# An antibody Fv against a YciI family protein

The target is a YciI family protein from Bacteroidota.

Target sequence: MKQYLLLLKGKKELDYSPEQLQKRLEEYRTWVTTIEEHYVADNRLERIGAHISQKNEITTDGPFLEAKEIIAGFIIIKATNLDEAVTISNSSPLLNYFEIYVRPMVPND

Starting Fv, with VH and VL each numbered sequentially: VH: QVQLVESGGGLVKPGGSLRLSCAASGFTFSYYSMSWVRQAPGKGLEWVGRIKDKLDGYTTDYAAPVKGRFTFSRDDSKNTLYLQMSSLKTEDTALYYCTTDNNTWGSLSNLKHYWGQGTLVTVSS VL: DIQMTQSPSSLSASVGDRVTITCRASQSVGRWFNWYQQKPGKAPKFLIYAVKRLQGGVPSRFRGSGSGTDFTLTISSLQPEDFATYYCQQSGVTTDTFGQGTKVEIK

Co-folded model of the target and the binder:
């Protein structure tokens, strides 16, 4: 199976109540269990970073700007093709919190 | 090198109070949820609770036996985790460990593999 | 809260033996299930996470398996350094729970 990167973009997590964050984690864990054979890895990203548009043109990237410009994290899944990867991603409860960009990964060889 | 160093343990009478500290170094403390785990002499491990990181709103979870009596806090600028204990009981006698915690939105990258050496709390008349 | 019950509470074994420790959760815990090793006078050592994944530096003679509520730690050929107490643990959304421990002693 080929790997697919799911980029999670959008909303600030600090806009959510403790109860909403707990519910999100419960829903996410349930979803990961349903896609167990496809799940590879994930990680959260910090909200503040840098954008470098060209040499020496560096700006702050983060929640101070617009929420939809925040890259909040990523998930790596494996699937037989892009259509399957999109189907898996479309079933994610994280769509209530983020937009998901699905990108095929070049194999390591 | 990663270190977690607990301090503040000691002898206290039932009904008393103690404040434990856990000093962290060698990793970026603010990215980690932190837990307290205790072990009574000759007994097994018992989870006491956690305090999550800034991205999870610094929320806290407590084990039932300590809820309402223990309060967790953290100071990310000092890389320090705190446990305020009150209304202490003889059953609270234990070695108290601080640990990193992997309670985030599904991430497997933050594993519970950093543990302190513990600080002993003795609650006795 | 989820209860975690280990079996046996203790066992005696010889170097080279195959050792099996079980852990039962009172409700499904999924992949958020871990094993720890603790030697006397030492802090616990993280051994296995996500049911079956070995922590770095853990020898391949250790194997985790199971799903749902029933989990197993297997040591395929017991070594002298493996005499310790082993704990299972579930990592819940709000609460964590350890099993009561299994002491593995030299026969």
């Amino acid at each position: 199976m080929k790997q697919y990167l799911l980029l999670l973009k959008g909303k600030k997590e600090l806009d959510y109540s403790p109860e909403q964050l707990q519910k999100r984690l419960e829903e996410y864990r349930t979803w990961v269990t349903t896609i167990e054979e496809h799940y590879v890895a994930d990680n959260r990203l910090e909200r503040i970073g840098a954008h470098i548009s060209q040499k020496n043109e560096i700006t702050t990237d983060g929640p101070f700007l617009e929420a939809k410009e925040i890259i909040a994290g990523f998930i790596i899944i494996k699937a037989t093709n892009l259509d399957e990867a999109v189907t898996i991603s479309n079933s994610s409860p994280l769509l209530n919190y983020f937009e998901i960009y699905v990108r095929p990964m070049v194999p390591n060889d | 090198q990663v270190q977690l160093v607990e301090s503040g343990g000691g002898l206290v009478k039932p009904g008393g109070s103690l404040r434990l500290s856990c000093a962290a170094s060698g990793f970026t403390f603010s990215y980690y949820s932190m837990s307290w785990v205790r072990q009574a002499p000759g007994k097994g491990l018992e989870w006491v609770g956690r305090i999550k990181d800034k991205l999870d709103g610094y929320t806290t979870d407590y084990a039932a036996p300590v809820k309402g009596r223990f309060t967790f806090s953290r100071d990310d600028s000092k890389n320090t985790l705190y446990l305020q204990m009150s209304s202490l009981k003889t059953e609270d006698t234990a070695l108290y460990y601080c640990t990193t915690d992997n309670n985030t939105w599904g991430s497997l990258s933050n594993l519970k593999h950093y543990w302190g050496q513990g600080t002993l709390v003795t609650v006795s008349s | 809260d989820i209860q975690m019950t280990q079996s046996p509470s203790s066992l005696s074994a010889s170097v080279g033996d195959r050792v099996t420790i079980t852990c039962r959760a009172s409700q499904s815990v999924g992949r958020w299930f871990n094993w720890y090793q603790q030697k006397p006078g030492k802090a616990p050592k993280f051994l296995i996470y996500a049911v079956k994944r070995l922590q770095g530096g853990v020898p391949s003679r250790f194997r985790g398996s199971g799903s749902g509520t029933d989990f197993t730690l297997t040591i395929s050929s017991l070594q002298p350094e493996d005499f310790a107490t082993y704990y299972c643990q579930q990592s819940g959304v709000t609460t964590d729970t350890f099993g009561q421990g299994t002491k593995v002693e030299i026969k």

All structures and binding effects described here were computed, and none was measured.

## The VL edge and the CDR-H3 tip

The first variant was VL R31→V + R53→F + V93→N. R31 in CDR-L1 had formed a salt bridge with target E36 and rested on Y39, R53 had grazed V40, and V93 had lain against the helix at L25, E26 and R29. Predicted binding was greatly diminished relative to the starting design, which remained the template. No reliable pose emerged, so the loss could not be traced to particular contacts.

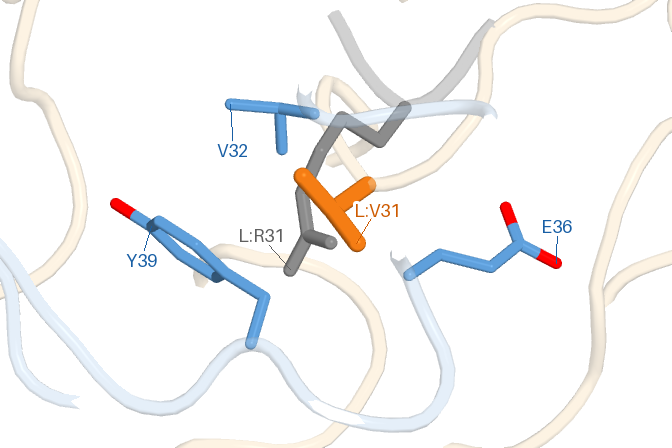
VL R31→V beside target V32, E36 and Y39, with the old side chain gray, the new one orange and target residues blue. Dashes in these pictures mark polar contacts in a single prediction; the text goes by what most predictions agree on, which may be fewer bonds.

Next came VH G106→D + S109→G + VL R31→T. G106 had brushed target Y28, Y39 and D42, S109 had no lasting contact, and R31 had paired with E36. With the template as the comparison, the predicted outcome was a heavy loss. The pose was again uncertain, though an aspartate near target D42 might have been repelled.

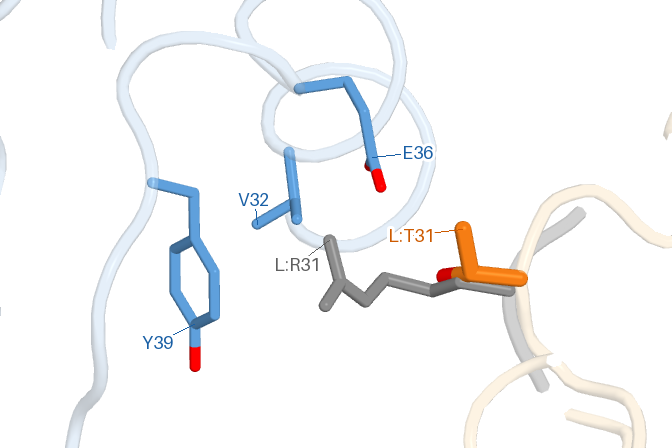
VL R31→T near target V32, E36 and Y39, with the variant overlaid on the earlier design's pose.

In VH L55→E + W105→L + G106→L, the CDR-H2 leucine had leaned on target R44 and R47, W105 had covered L8, Y28, N43, R44 and G73, and G106 had barely reached the surface. The variant was computed to bind better and became the template. L106 took over the tryptophan's site, adding D42 and I75, while L105 moved against R24, L25, Y28, L94 and F98. E55 paired with R47, the VH L108 and S109 backbones hydrogen-bonded to D42, and VH D56 traded R44 for R24. The leucines probably filled the groove between helix and sheet more fully, although no mutation was tested alone.

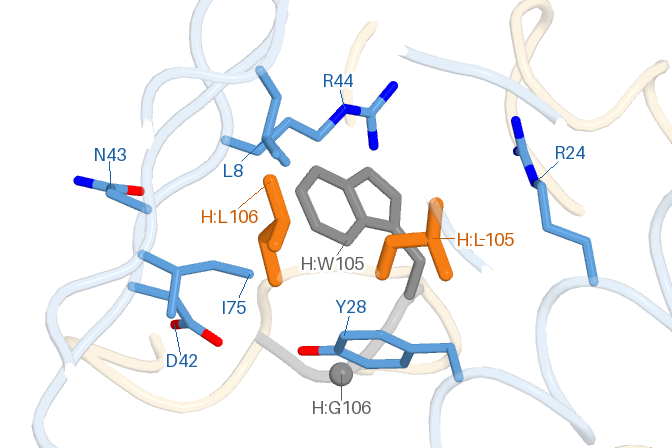
VH W105→L + G106→L among target L8, R24, Y28, D42, N43, R44 and I75.

## The helix arginines and the groove

VH D56→N + VL S91→D changed the salt-bridge partner of target R24 and a CDR-L3 serine whose backbone bonded to R29. Predicted binding was preserved, and the template was kept. D91 added a salt bridge to R29, while N56 only skimmed L21, R24 and R44. The gained and lost charge pairs may have cancelled.

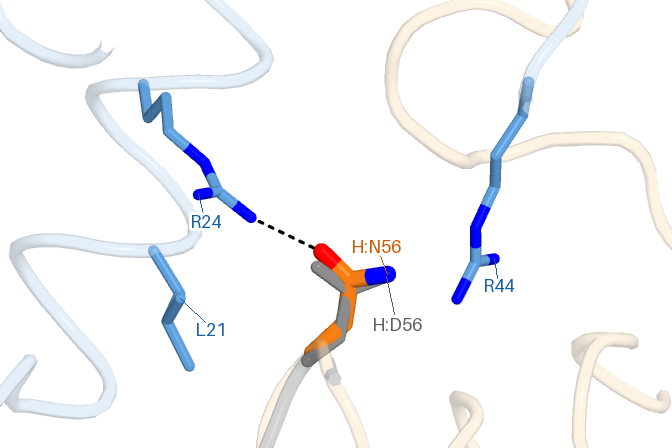
VH D56→N near target L21, R24 and R44.

VH L106→Y + L108→V altered the groove-filling leucine and a neighbour that touched target Y39 and bonded to D42. The modelled outcome was a wash, leaving the template unchanged. Y106 stayed in the groove, reached A72 and F98, and made a backbone bond with R44, but VH L105 lost F98. V108 kept the D42 bond. The groove apparently had room for a ring without clearly rewarding it.

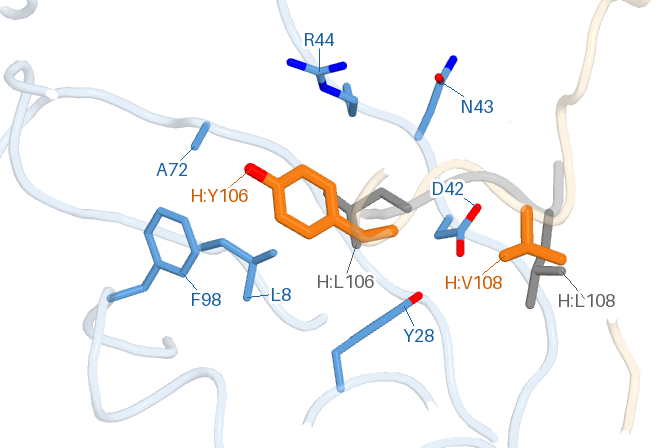
VH L106→Y + L108→V with target L8, Y28, D42, N43, R44, A72 and F98.

VH D56→W + S109→V + VL V93→N replaced the partner of target R24, a serine hydrogen-bonded to D42, and a valine lying along Q22, L25, E26 and R29. Against the template, the prediction was far worse. No dependable pose was found. Losing a charge, a hydroxyl and a nonpolar contact together may have been too costly.

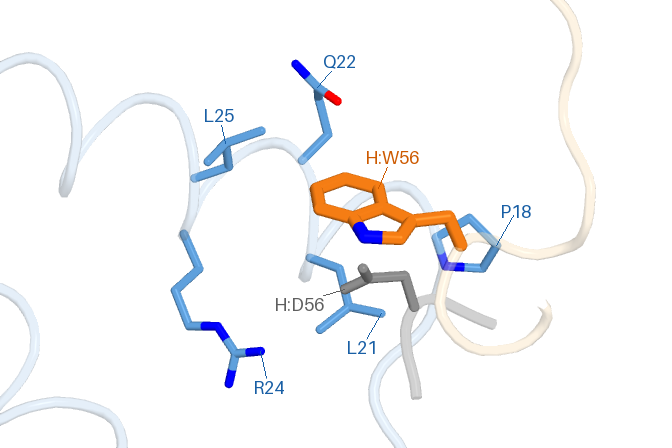
VH D56→W beside target P18, L21, Q22, R24 and L25.

## CDR-L1 and the end of the helix

In VH N103→M + VL R31→Y, the asparagine had grazed target L25 and R29, and the arginine had touched V32 and paired with E36. Predicted binding fell sharply below the template's. M103 reached L25, and Y31 touched E36 without a salt bridge. VH L105 lost Y28, and L108 and S109 lost backbone bonds to D42, suggesting that CDR-H3 had been unseated.

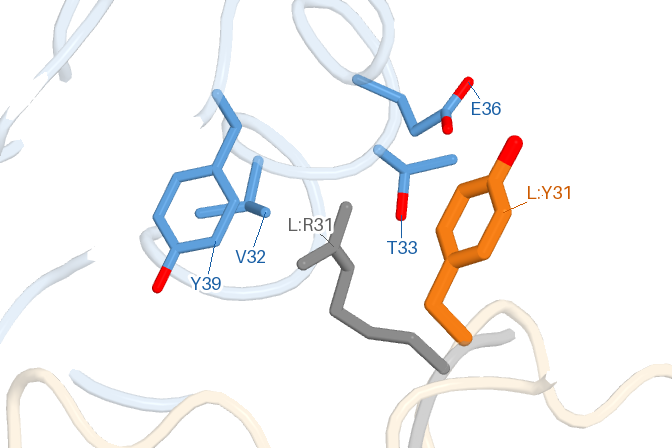
VL R31→Y with target V32, T33, E36 and Y39.

VH D53→K + L106→I + VL R31→F changed the partner of target R44, the groove leucine and the partner of E36. The computed outcome against the template was a loss. The pose shifted: K53 found no steady contact, I106 left the groove for Y39, and F31 lay on V32 and E36. A lysine facing R44, or branching close to the backbone at 106, could each have hurt.

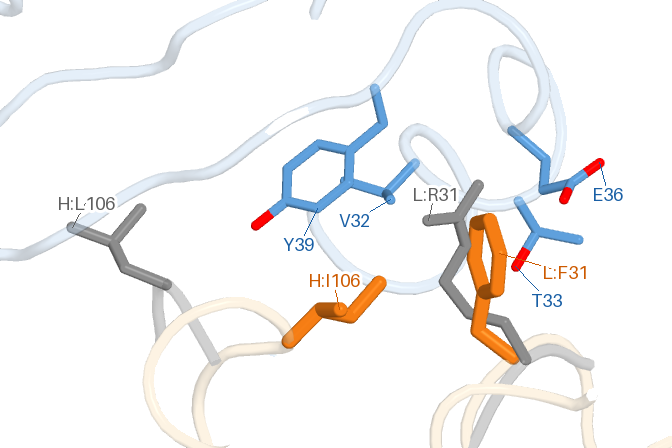
VH L106→I + VL R31→F near target V32, T33, E36 and Y39, with the old binder overlaid on the new pose.

## The polar rim and its neighbours

VH Y31→N + VL S91→D replaced a CDR-H1 tyrosine resting on target E46 and the serine bonded to R29. This variant was predicted to bind better and became the template. N31 hydrogen-bonded to E46 and, through its backbone, to R44, while D91 again paired with R29. This time VH D56 was retained, so the new polar contacts plausibly added to the existing ones.

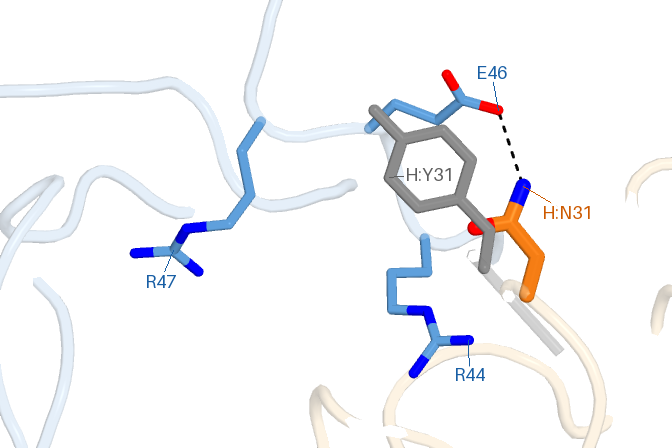
VH Y31→N beside target R44, E46 and R47.

In VH L105→Y + VL V93→Y, the leucine had sat against target R24, Y28, L94 and F98, and the valine against E26 and R29. Modelled binding was maintained, and the template stayed. Y105 hydrogen-bonded to R24 and R44 but left L94 and F98, while Y93 made no lasting contact. Polar gains seemed to offset lost nonpolar contact.

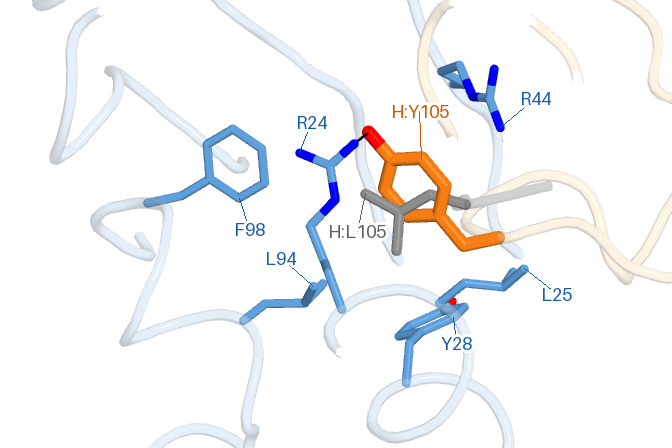
VH L105→Y among target R24, L25, Y28, R44, L94 and F98.

VL R31→Y + R53→D removed the arginine on target V32 and E36 and a CDR-L2 arginine on Y39. The predicted result was a large loss relative to the template. The pose moved, Y31 touched only Y39, D53 lost contact, and VH S107 and S109 gave up bonds to D42. Making VL less positive near acidic E36 may have contributed.

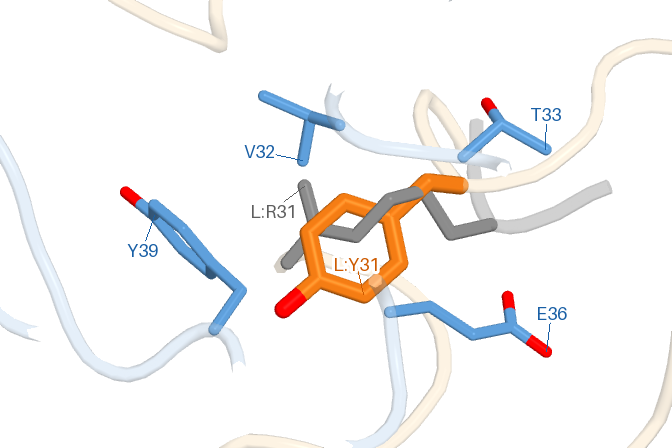
VL R31→Y near target V32, T33, E36 and Y39.

## CDR-H3 along the target strand

VH L105→H + S107→P changed the leucine on target R24, Y28, L94 and F98 and a serine whose backbone bonded to D42. The variant was computed to be worse than the template. H105 kept only R24, P107 touched Y28, and VH L106 lost I75. Proline has no backbone NH to donate, which could explain the missing D42 bond.

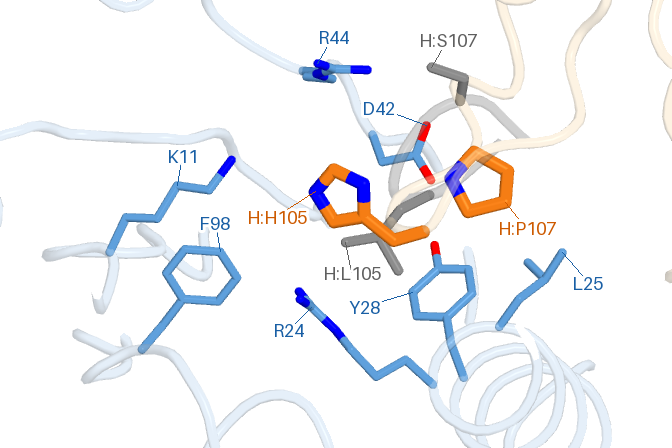
VH L105→H + S107→P with target K11, R24, L25, Y28, D42, R44 and F98.

In VH L108→G + N110→F, the leucine had touched target Y28, R29 and V32 and bonded to D42, and the asparagine had bonded to N43. Predicted binding held level, and the template was retained. G108 still bonded to D42 through its backbone, although F110 made no steady contact and VH S109 lost bonds to D42. The backbone at 108 seemed to matter more than its side chain.

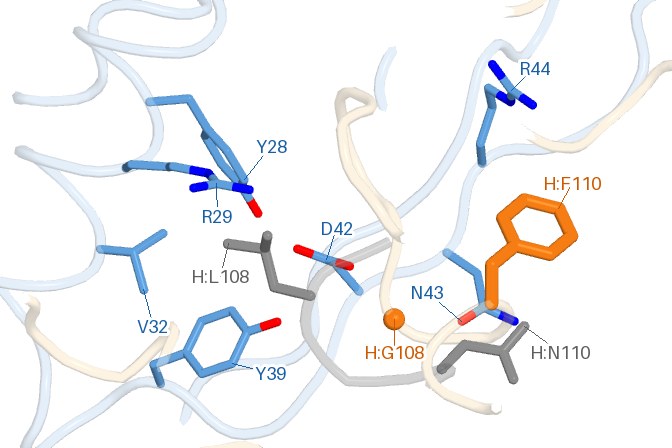
VH L108→G + N110→F with target Y28, R29, V32, Y39, D42, N43 and R44.

VH L108→W + VL G92→D altered the same leucine and a glycine that grazed target R29. Compared with the template, the modelled outcome was a loss. W108 lay on V32 and Y39 and kept its D42 bond, but VH S107 lost its own, and D92 formed no salt bridge with R29. The large ring may have crowded the loop, or VL may have needed glycine's flexibility.

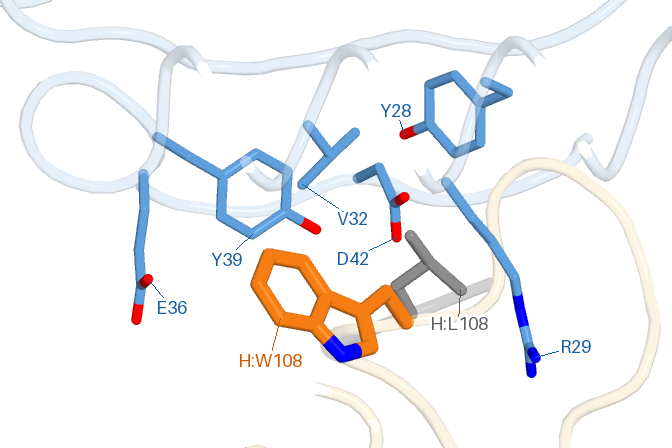
VH L108→W among target Y28, R29, V32, E36, Y39 and D42.

## The exposed helix face

In VH N103→V + VL R31→I, the asparagine had skimmed target L25 and R29, and the arginine had touched V32 and paired with E36. The variant was predicted to bind better and became the template. V103 settled against R29, I31 against T33 and E36, and VH K52 gained contacts with Q22 and L25. The R31 salt bridge was therefore dispensable here, perhaps because VL K52 paired with E36 in this model.

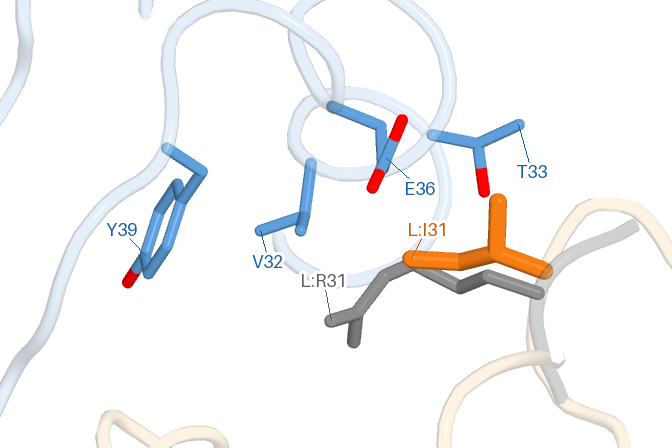
VL R31→I with target V32, T33, E36 and Y39.

## What the target wants

That last template was the best overall, carrying VH Y31→N + L55→E + N103→V + W105→L + G106→L and VL R31→I + S91→D. It had a confident modelled interface and was predicted to bind far better than the start.

Final sequence: VH: QVQLVESGGGLVKPGGSLRLSCAASGFTFSNYSMSWVRQAPGKGLEWVGRIKDKEDGYTTDYAAPVKGRFTFSRDDSKNTLYLQMSSLKTEDTALYYCTTDNVTLLSLSNLKHYWGQGTLVTVSS VL: DIQMTQSPSSLSASVGDRVTITCRASQSVGIWFNWYQQKPGKAPKFLIYAVKRLQGGVPSRFRGSGSGTDFTLTISSLQPEDFATYYCQQDGVTTDTFGQGTKVEIK

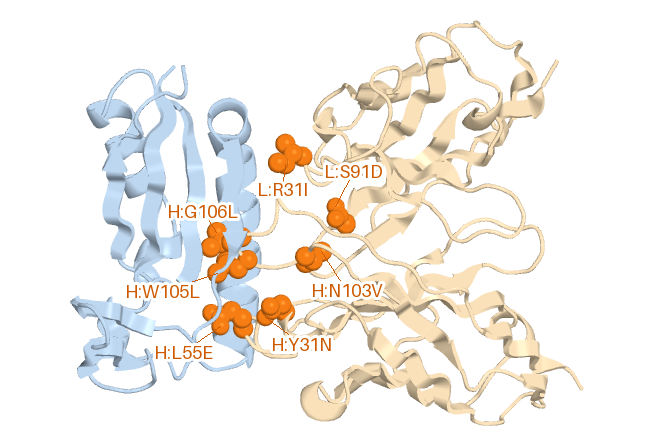
The final complex, with the target pale blue, the binder pale orange and side chains that differ from the start as orange spheres.

The predictions favored leucines at VH 105 and 106, filling the groove lined by target L8, Y28, I75 and F98, with tyrosine tolerated at either position. They also favored keeping VH 107–109 hydrogen-bonded to target D42, largely through the backbone.

Around this core, they favored acidic residues facing target arginines: VH D53 for R44, E55 for R47, D56 for R24, and VL D91 for R29. A small polar side chain at VH 31 suited target E46, while compact aliphatic ones at VH 103 and VL 31 and 93 suited the helix.

The choices to avoid were those seen only in variants predicted to bind worse, notably aromatics, valine or threonine at VL 31, asparagine at VL 93, and VH K53, D106, I106, P107 and W108. Every variant combined mutations, so these single-position preferences remain inferences.